A phenylalanine stood out from one helix of the target, the PadR N-terminal domain-containing transcription regulator from Actinomycetospora, at the site where a 93-residue minibinder laid its third and fourth helices. All structures and binding effects described here came from computation, and none was measured.

Target sequence: MSTLTTRTRATTPPTGGVRDRERCDTLVLAALASADRDGYGVLERLREGARGTPTPSAQQVFAALHRLARNRLVRRSPADPRAYRLTTTGTRVLAARTSAADAYARALHTLQG

Starting binder sequence: SKKKAVDKFLKGVMKKLDKAKTPAEREKIVYEAAKTLRKAIDAIEKAGKGSKAAKEMVEYIRRRAFRAMFSKFGPLPEKEALKLFKIINDAAN

The two are predicted to dock like this:
């Protein structure tokens, strides 16, 4: 009677992901900046945009979309209830987080000489 | 083909979910689908012995299962949607 052992720990191919919820949510917002997308479309856009960096897992994307919808940063598209789009607030949050990330990158560069 | 069988199986699961009227009915459908997916993946991995073809077929199953579950679970209330997605995610991985 197997009670607690999971065999996925050592053999799970999709590792890493993006466990920081704010970072994950920001990546999902960014994936919606260019087009309305359904949840799978968001996942695919993130995978296409990866440049060797960890991307959110399917579970993380699914959870992020629900969080973002609850917080009114995304909404369902009126034309396609499976698709998501940024709200006005979601667009502003993405822009602010993008600006902060750019400022941080410049600070790191400046400090290194 | 094996891909056609996977697609047909998942289409059937999605039709059952469309007819379900309660969270309990949906959970039963999803749990049974998860068991079938796990058995199929295990069989492919055993028969394929780590081959590229077996790995590609397992990834096809994962991709199609996630696509279906995003479609069917996305509109559900958050707590239920996350529970059902986890059931499939654990079976597919």
């Amino acid at each position: 009677m197997s009670t607690l052992t999971t065999r996925t720990r050592a053999t799970t191919p999709p590792t890493g992901g993006v466990r920081d919820r704010e970072r994950c949510d920001t990546l999902v917002l960014a994936a919606l900046a260019s087009a309305d997308r359904d949840g799978y479309g968001v996942l695919e856009r993130l995978r296409e945009g990866a440049r060797g960096t960890p991307t959110p897992s399917a579970q993380q994307v699914f959870a992020a979309l629900h969080r973002l919808a609850r917080n009114r940063l995304v909404r369902r598209s009126p034309a396609d209830p499976r698709a998501y789009r940024l709200t006005t607030t979601g667009t502003r949050v993405l822009a602010a987080r993008t600006s902060a990330a750019d400022a941080y990158a410049r600070a790191l560069h400046t400090l290194q000489g | 083909s094996k891909k056609k069988a996977v697609d047909k199986f998942l289409k059937g699961v999605m039709k059952k979910l469309d007819k379900a009227k309660t969270p309990a009915e949906r959970e039963k459908i999803v749990y049974e689908a998860a068991k079938t997916l796990r058995k199929a993946i295990d069989a492919i991995e055993k028969a394929g012995k780590g081959s590229k073809a077996a790995k590609e077929m397992v990834e096809y199953i994962r991709r199609r299962a996630f696509r279906a579950m995003f479609s069917k679970f996305g509109p559900l209330p958050e707590k239920e949607a996350l529970k059902l997605f986890k059931i499939i995610n654990d079976a597919a991985n």

That residue was the target's Phe62. In the starting design, the binder's Phe70 and Phe73 met it from helix 3, and Ala81, Leu82 and Phe85 from helix 4. Nearby, the binder's Arg63, Arg67 and Phe70 lay against the target's Tyr40. Every mutation was made in the binder, and each variant was built on and compared with the current lead, meaning the best design up to that point.

Swapping in leucine in place of Asn89 left a much weaker predicted binder. The asparagine, on helix 4, had only grazed the target's Gln59, yet with leucine the binder could not be placed on the target with confidence. So light a contact explained little, though the spot may have been too polar for a purely hydrocarbon side chain.

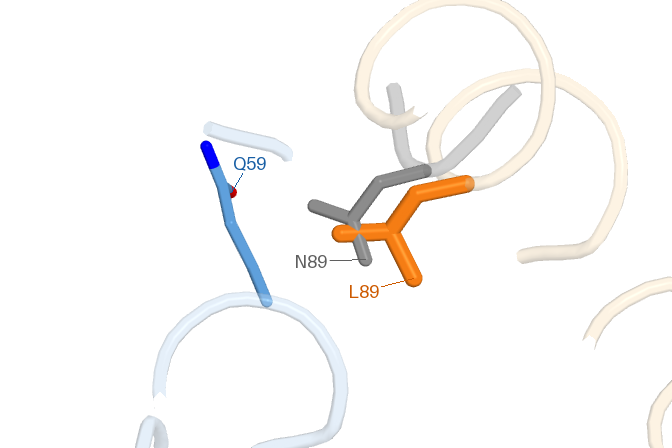
Leucine in place of Asn89 near the target's Gln59, with the old side chain in gray, the new one in orange and the target in blue. Dashes in these pictures mark polar contacts in a single prediction; the discussion ignores those that don't recur across predictions.

With isoleucine in place of Arg62, lysine in place of Phe66 and serine in place of Lys86, predicted binding was far worse than that of the current lead. The binder's Phe66 had rested on the target's Ala58, while Lys86 had brushed the target's Gln59 and Arg62 had no consistent partner. No reliable binding mode remained. Trading an aromatic ring for a charge beside a nonpolar residue was a plausible cause, but the three mutations were not tested separately.

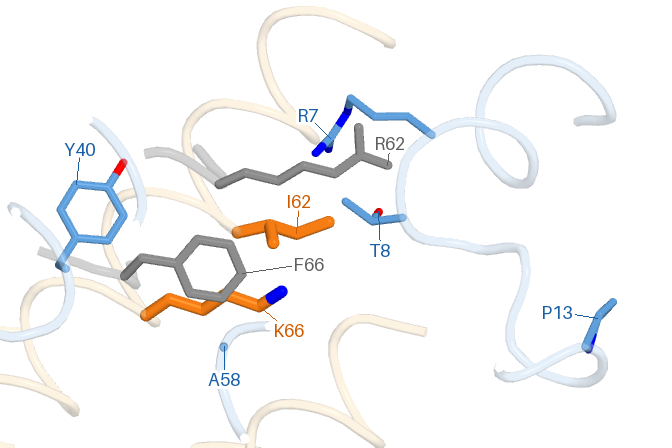
Lysine in place of Phe66 and isoleucine in place of Arg62, with target residues including Tyr40 and Ala58.

The thing to know about aspartate in place of Gly74 was that it strengthened the modelled interaction. The glycine, at the end of helix 3, had made a backbone hydrogen bond to the target's Arg76. Aspartate formed a salt bridge with the same arginine, and this pairing of opposite charges apparently outweighed the loss of packing between the binder's Phe73 and the target's Phe62. The variant became the current lead.

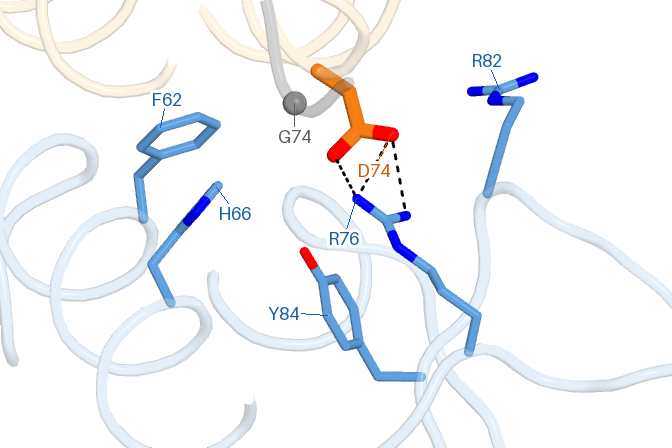
Aspartate in place of Gly74, with the target's Phe62, His66, Arg76, Arg82 and Tyr84.

Asparagine in place of Phe66, tryptophan in place of Asp74 and glutamate in place of Ala81 together marked a large predicted regression from the current lead. The binder's Phe66 had covered the target's Tyr40, Leu43 and Ala58, Asp74 had paired with the target's Arg76, and Ala81 had sat against the target's Phe62. The variant found no convincing position on the target. Lost hydrophobic packing, a lost salt bridge or a carboxylate pressed against an aromatic ring could each have contributed.

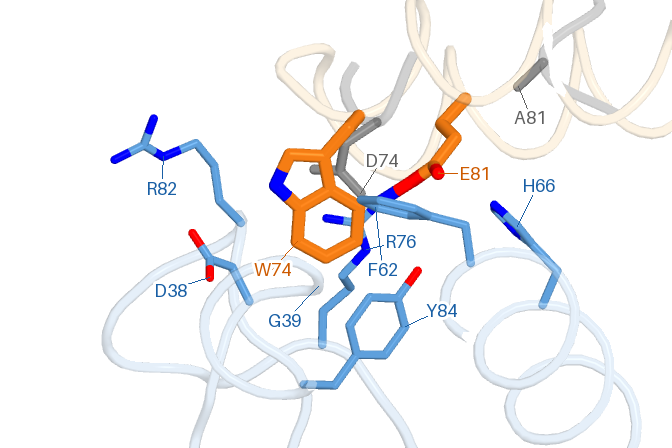
Tryptophan in place of Asp74 and glutamate in place of Ala81, with target residues including Phe62, His66 and Arg76.

For the variant with aspartate in place of Asn89, the computed verdict was an impaired binder. In the current lead the asparagine had no lasting contact, whereas the aspartate lightly touched the target's Ser57, Ala58 and Gln59. The binder's Asp74 also gained a hydrogen bond to the target's Tyr84. These gains did not account for the decline. One possibility was that the new charge came close enough to lose some of its water without forming hydrogen bonds in return.

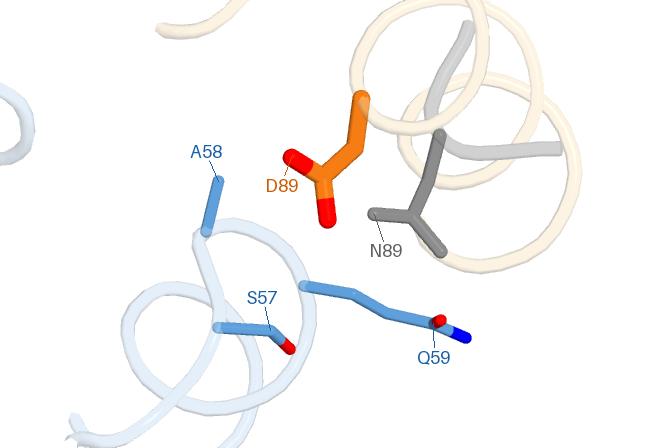
Aspartate in place of Asn89, with the target's Ser57, Ala58 and Gln59.

Putting leucine in place of Ala81 was predicted to leave a far weaker binder. The alanine's methyl group, on helix 4, had packed directly against the target's Phe62, and with leucine no dependable complex emerged. Both side chains are nonpolar, so size was the likely problem: there seemed to be little room between the helix and the ring.

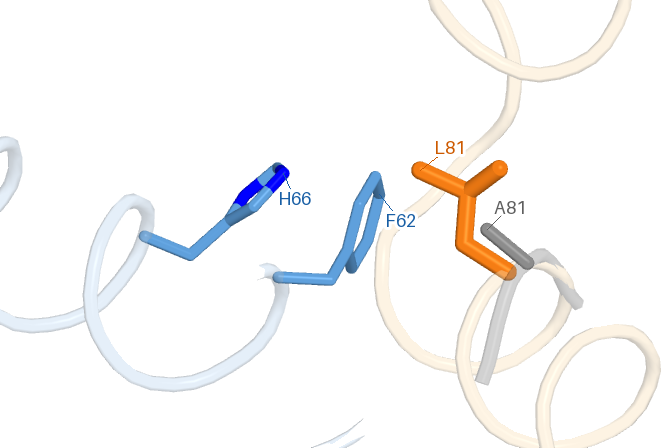
Leucine in place of Ala81, overlaid on the earlier design's pose, with the target's Phe62 and His66.

After isoleucine went in place of Arg63, tyrosine in place of Ser71 and histidine in place of Leu82, computed binding fell far below that of the current lead. The binder's Arg63 had only skimmed the target's Tyr40 and Glu44, and Ser71 the target's Arg82, but Leu82 had been seated against the target's Gln59, Phe62 and Ala63. The variant's placement was too uncertain to read contacts from. A polar ring in the leucine's largely nonpolar seat was the most obvious suspect, although the other mutations could not be cleared.

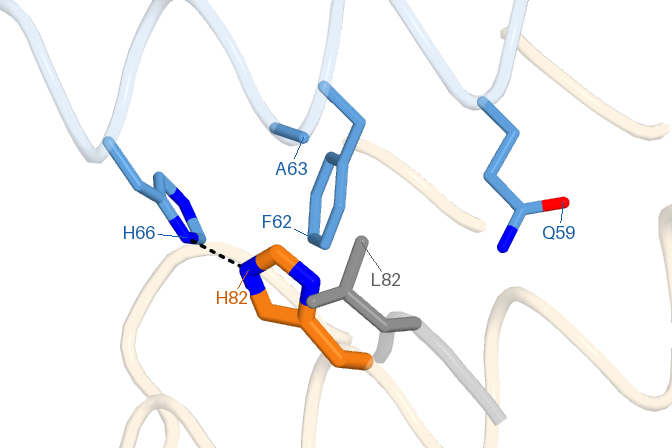
Histidine in place of Leu82, with the target's Gln59, Phe62, Ala63 and His66.

The main point about isoleucine in place of Ala81 was that it greatly weakened the predicted interaction. Where alanine had fitted against the target's Phe62, isoleucine gave no well-defined complex. Its side chain branches right beside the backbone, and the result supported the inference from leucine that this position had no space for extra bulk.

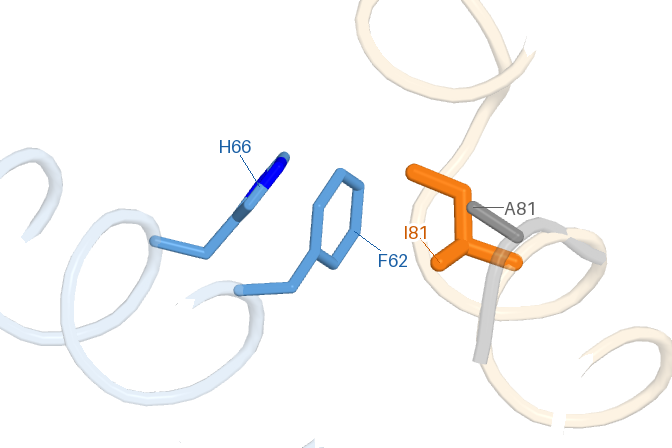
Isoleucine in place of Ala81, overlaid on the earlier design's pose, with the target's Phe62 and His66.

Leucine in place of Arg67 came out as a predicted step back from the current lead. The arginine, on helix 3, had lain against the target's Tyr40. Leucine touched the target's Asp38 instead, and the binder shifted. Its Glu59 gained a hydrogen bond to the target's Tyr40 and its Phe66 reached the target's Gly39, but its Phe70 came away from the target's Tyr40 and Ala58. The binder's Glu78 also lost a salt bridge to the target's Arg70, and its Arg64 moved near the like charge of the target's Arg82. The long arginine side chain had probably helped to hold helix 3 in register over the tyrosine.

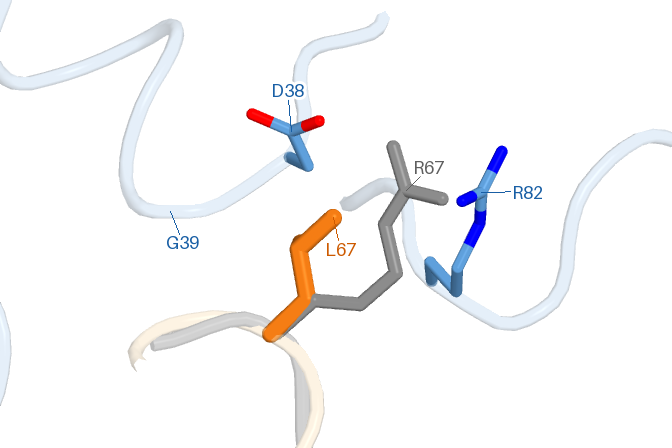
Leucine in place of Arg67, with the old binder overlaid on the new pose and the target's Asp38, Gly39 and Arg82 drawn.

The variant with tyrosine in place of Lys55 was judged a poorer binder in the prediction. Neither side chain at this helix 3 position kept any regular contact with the target, so the interface offered no explanation.

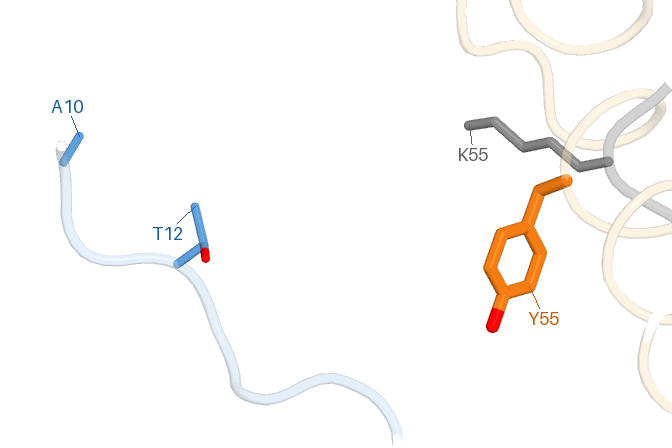
Tyrosine in place of Lys55, with the target's Ala10 and Thr12.

Swapping in glycine in place of Asp74, tyrosine in place of Glu78 and aspartate in place of Asn89 produced a stronger predicted binder, and all three mutations were carried forward. The restored glycine gave up the salt bridge to the target's Arg76 and just brushed its Phe62. The binder's Glu78 had touched the target's His66 and paired with its Arg70; tyrosine lost that pairing but spread across the target's Phe62, Ala63 and His66. The binder's Lys86 also settled against the target's Gln59.

The binder's Asp89, unlike the asparagine before it, packed against the target's Ser57 and Ala58 and made hydrogen bonds to Ser57 and to the backbone of Ala58 and Gln59. There a loop led into a helix, an arrangement in which exposed backbone NH groups generally suit a carboxylate. Since the same aspartate had been unfavorable alone, its value seemed to depend on the accompanying mutations, and no one of the three could take the credit.

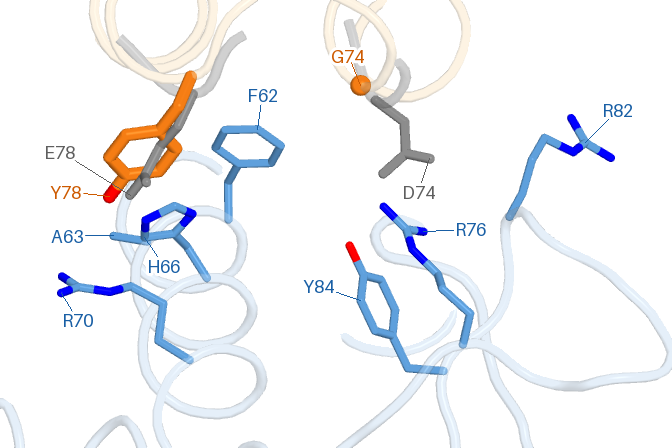
Tyrosine in place of Glu78 and glycine in place of Asp74, with target residues including Phe62, Ala63, His66, Arg70 and Arg76.

With histidine in place of Arg62, alanine in place of Phe70 and isoleucine in place of Leu82, binding was expected to be much poorer than that of the current lead. The binder's Phe70 had spanned the target's Gly39, Tyr40, Leu43, Ala58 and Val61. Its Leu82 had packed against the target's Gln59, Phe62 and Ala63, with a backbone hydrogen bond to Gln59, while its Arg62 had merely sat near the like-charged Arg47 of the target. No trustworthy pose was obtained. Alanine could hardly have filled the ring's place, though the altered branching at position 82 may also have mattered.

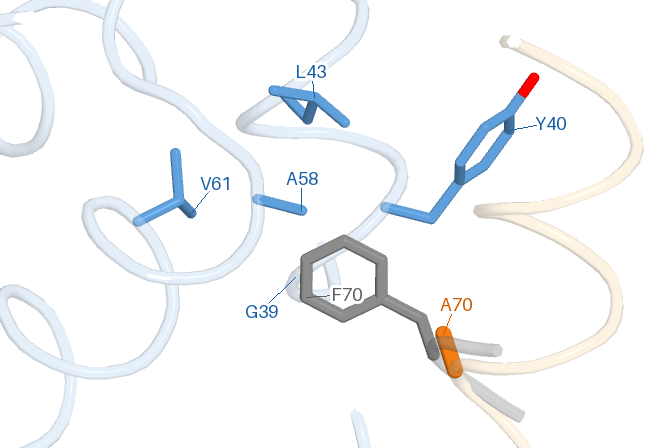
Alanine in place of Phe70, overlaid on the earlier design's pose, with the target's Gly39, Tyr40, Leu43, Ala58 and Val61.

What mattered about glutamate in place of Arg62, glutamate in place of Arg63 and isoleucine in place of Ala81 was that they sharply weakened the modelled interaction. The binder's Arg62 had been close to the target's Arg47, so reversing its charge might have relieved repulsion. Arg63, however, had leaned on the target's Glu44, where an acid could have introduced repulsion. The binder no longer docked convincingly. Isoleucine at position 81, facing the target's Phe62, had been very damaging alone in an earlier lead and may have been enough here.

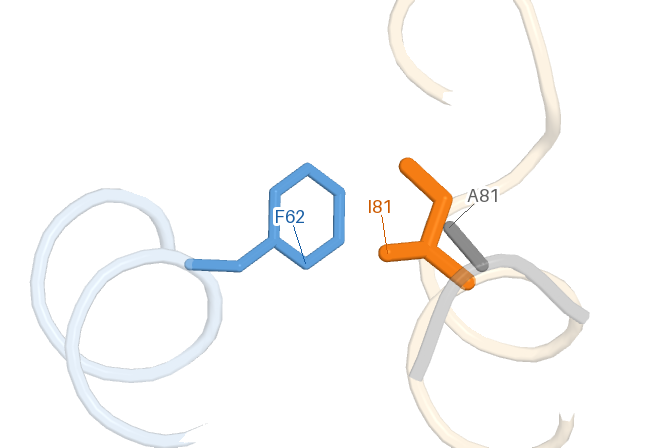
Isoleucine in place of Ala81, overlaid on the earlier design's pose, with the target's Phe62.

Glycine in place of Leu82 was a large computed regression from the current lead. The leucine's packing against the target's Gln59, Phe62 and Ala63 dwindled to faint contact with Gln59 and Phe62, and the binder's Tyr78 lost its hold on the target's Ala63. Removing the side chain probably left a hydrophobic gap, and glycine's flexibility may also have loosened helix 4.

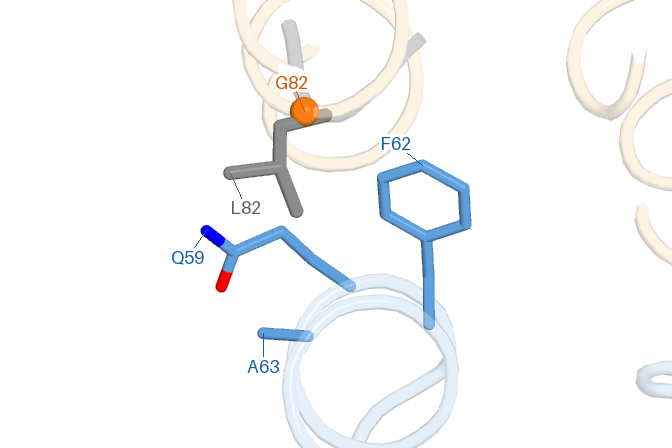
Glycine in place of Leu82, with the target's Gln59, Phe62 and Ala63.

For the variant with leucine in place of Ala92, the predicted verdict was an improved binder, and it became the current lead. Neither residue, near the end of helix 4, made persistent contact with the target, and the binder's Lys86 ceased to pack against the target's Gln59. The contacts therefore left the gain unexplained, although an effect on the binder's own fold was conceivable.

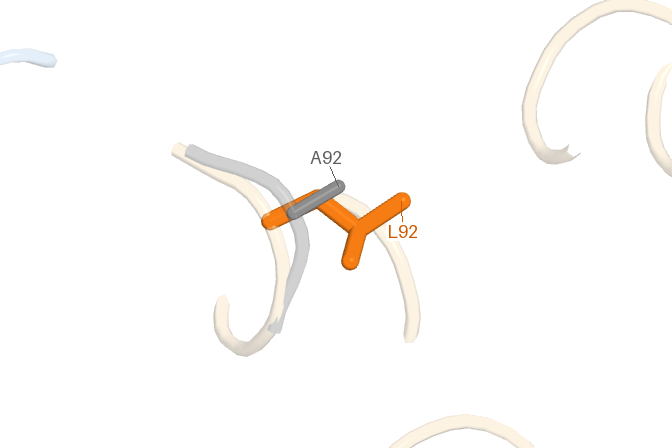
Leucine in place of Ala92, with no target residue near enough to be drawn.

Introducing methionine in place of Asp89 left the design a far weaker binder in the prediction. The aspartate had been hydrogen-bonded to the target's Ser57 and the backbone of its Ala58 and Gln59, and with methionine no credible complex formed. A nonpolar side chain presumably could not satisfy these donors, which agreed with the earlier result for leucine at this position.

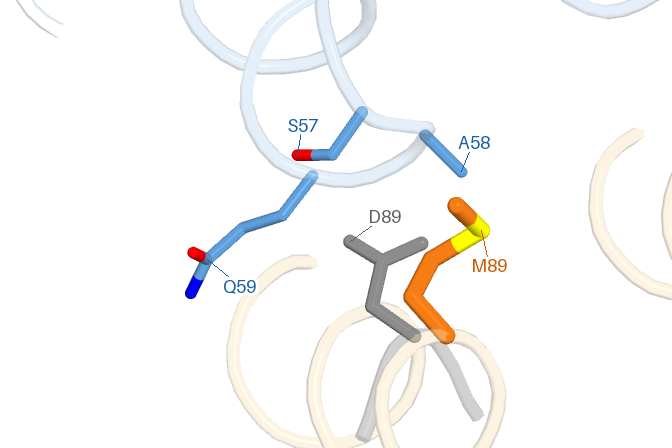
Methionine in place of Asp89, overlaid on the earlier design's pose, with the target's Ser57, Ala58 and Gln59.

The best design overall carried tyrosine in place of Glu78, aspartate in place of Asn89 and leucine in place of Ala92, with position 74 back at glycine. It was predicted to bind far better than the starting design, and its interface was modelled with confidence.

Final binder sequence: SKKKAVDKFLKGVMKKLDKAKTPAEREKIVYEAAKTLRKAIDAIEKAGKGSKAAKEMVEYIRRRAFRAMFSKFGPLPYKEALKLFKIIDDALN

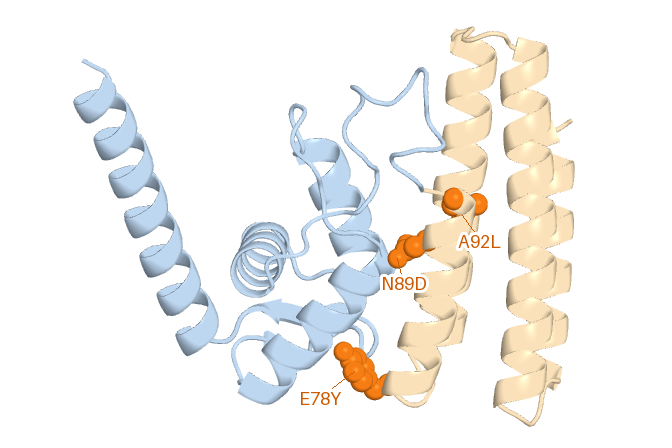
The whole final complex, with the target in pale blue, the binder in pale orange and the side chains that differ from the start as orange spheres.

Taken together, the predictions favored a binder that enclosed the target's Phe62 with closely fitting side chains from helix 4: alanine at 81, leucine at 82 and aromatic rings at 78 and 85. Single mutations supported the first two, whereas Tyr78 arrived with other changes and Phe85 was never varied. On helix 3, they favored keeping Phe66 and Phe70 over the target's Tyr40, Leu43 and Ala58, though these rings were only replaced in combinations, and keeping Arg67 against the target's Tyr40. At binder position 89 they favored a short polar side chain facing the target's Ser57 and the adjoining backbone, with aspartate preferred only alongside Tyr78 and Gly74. Leucine at 92 was favored without any lasting target contact. The changes the predictions most clearly argued against were added bulk at 81, removal of the side chain at 82 and a hydrophobic residue at 89.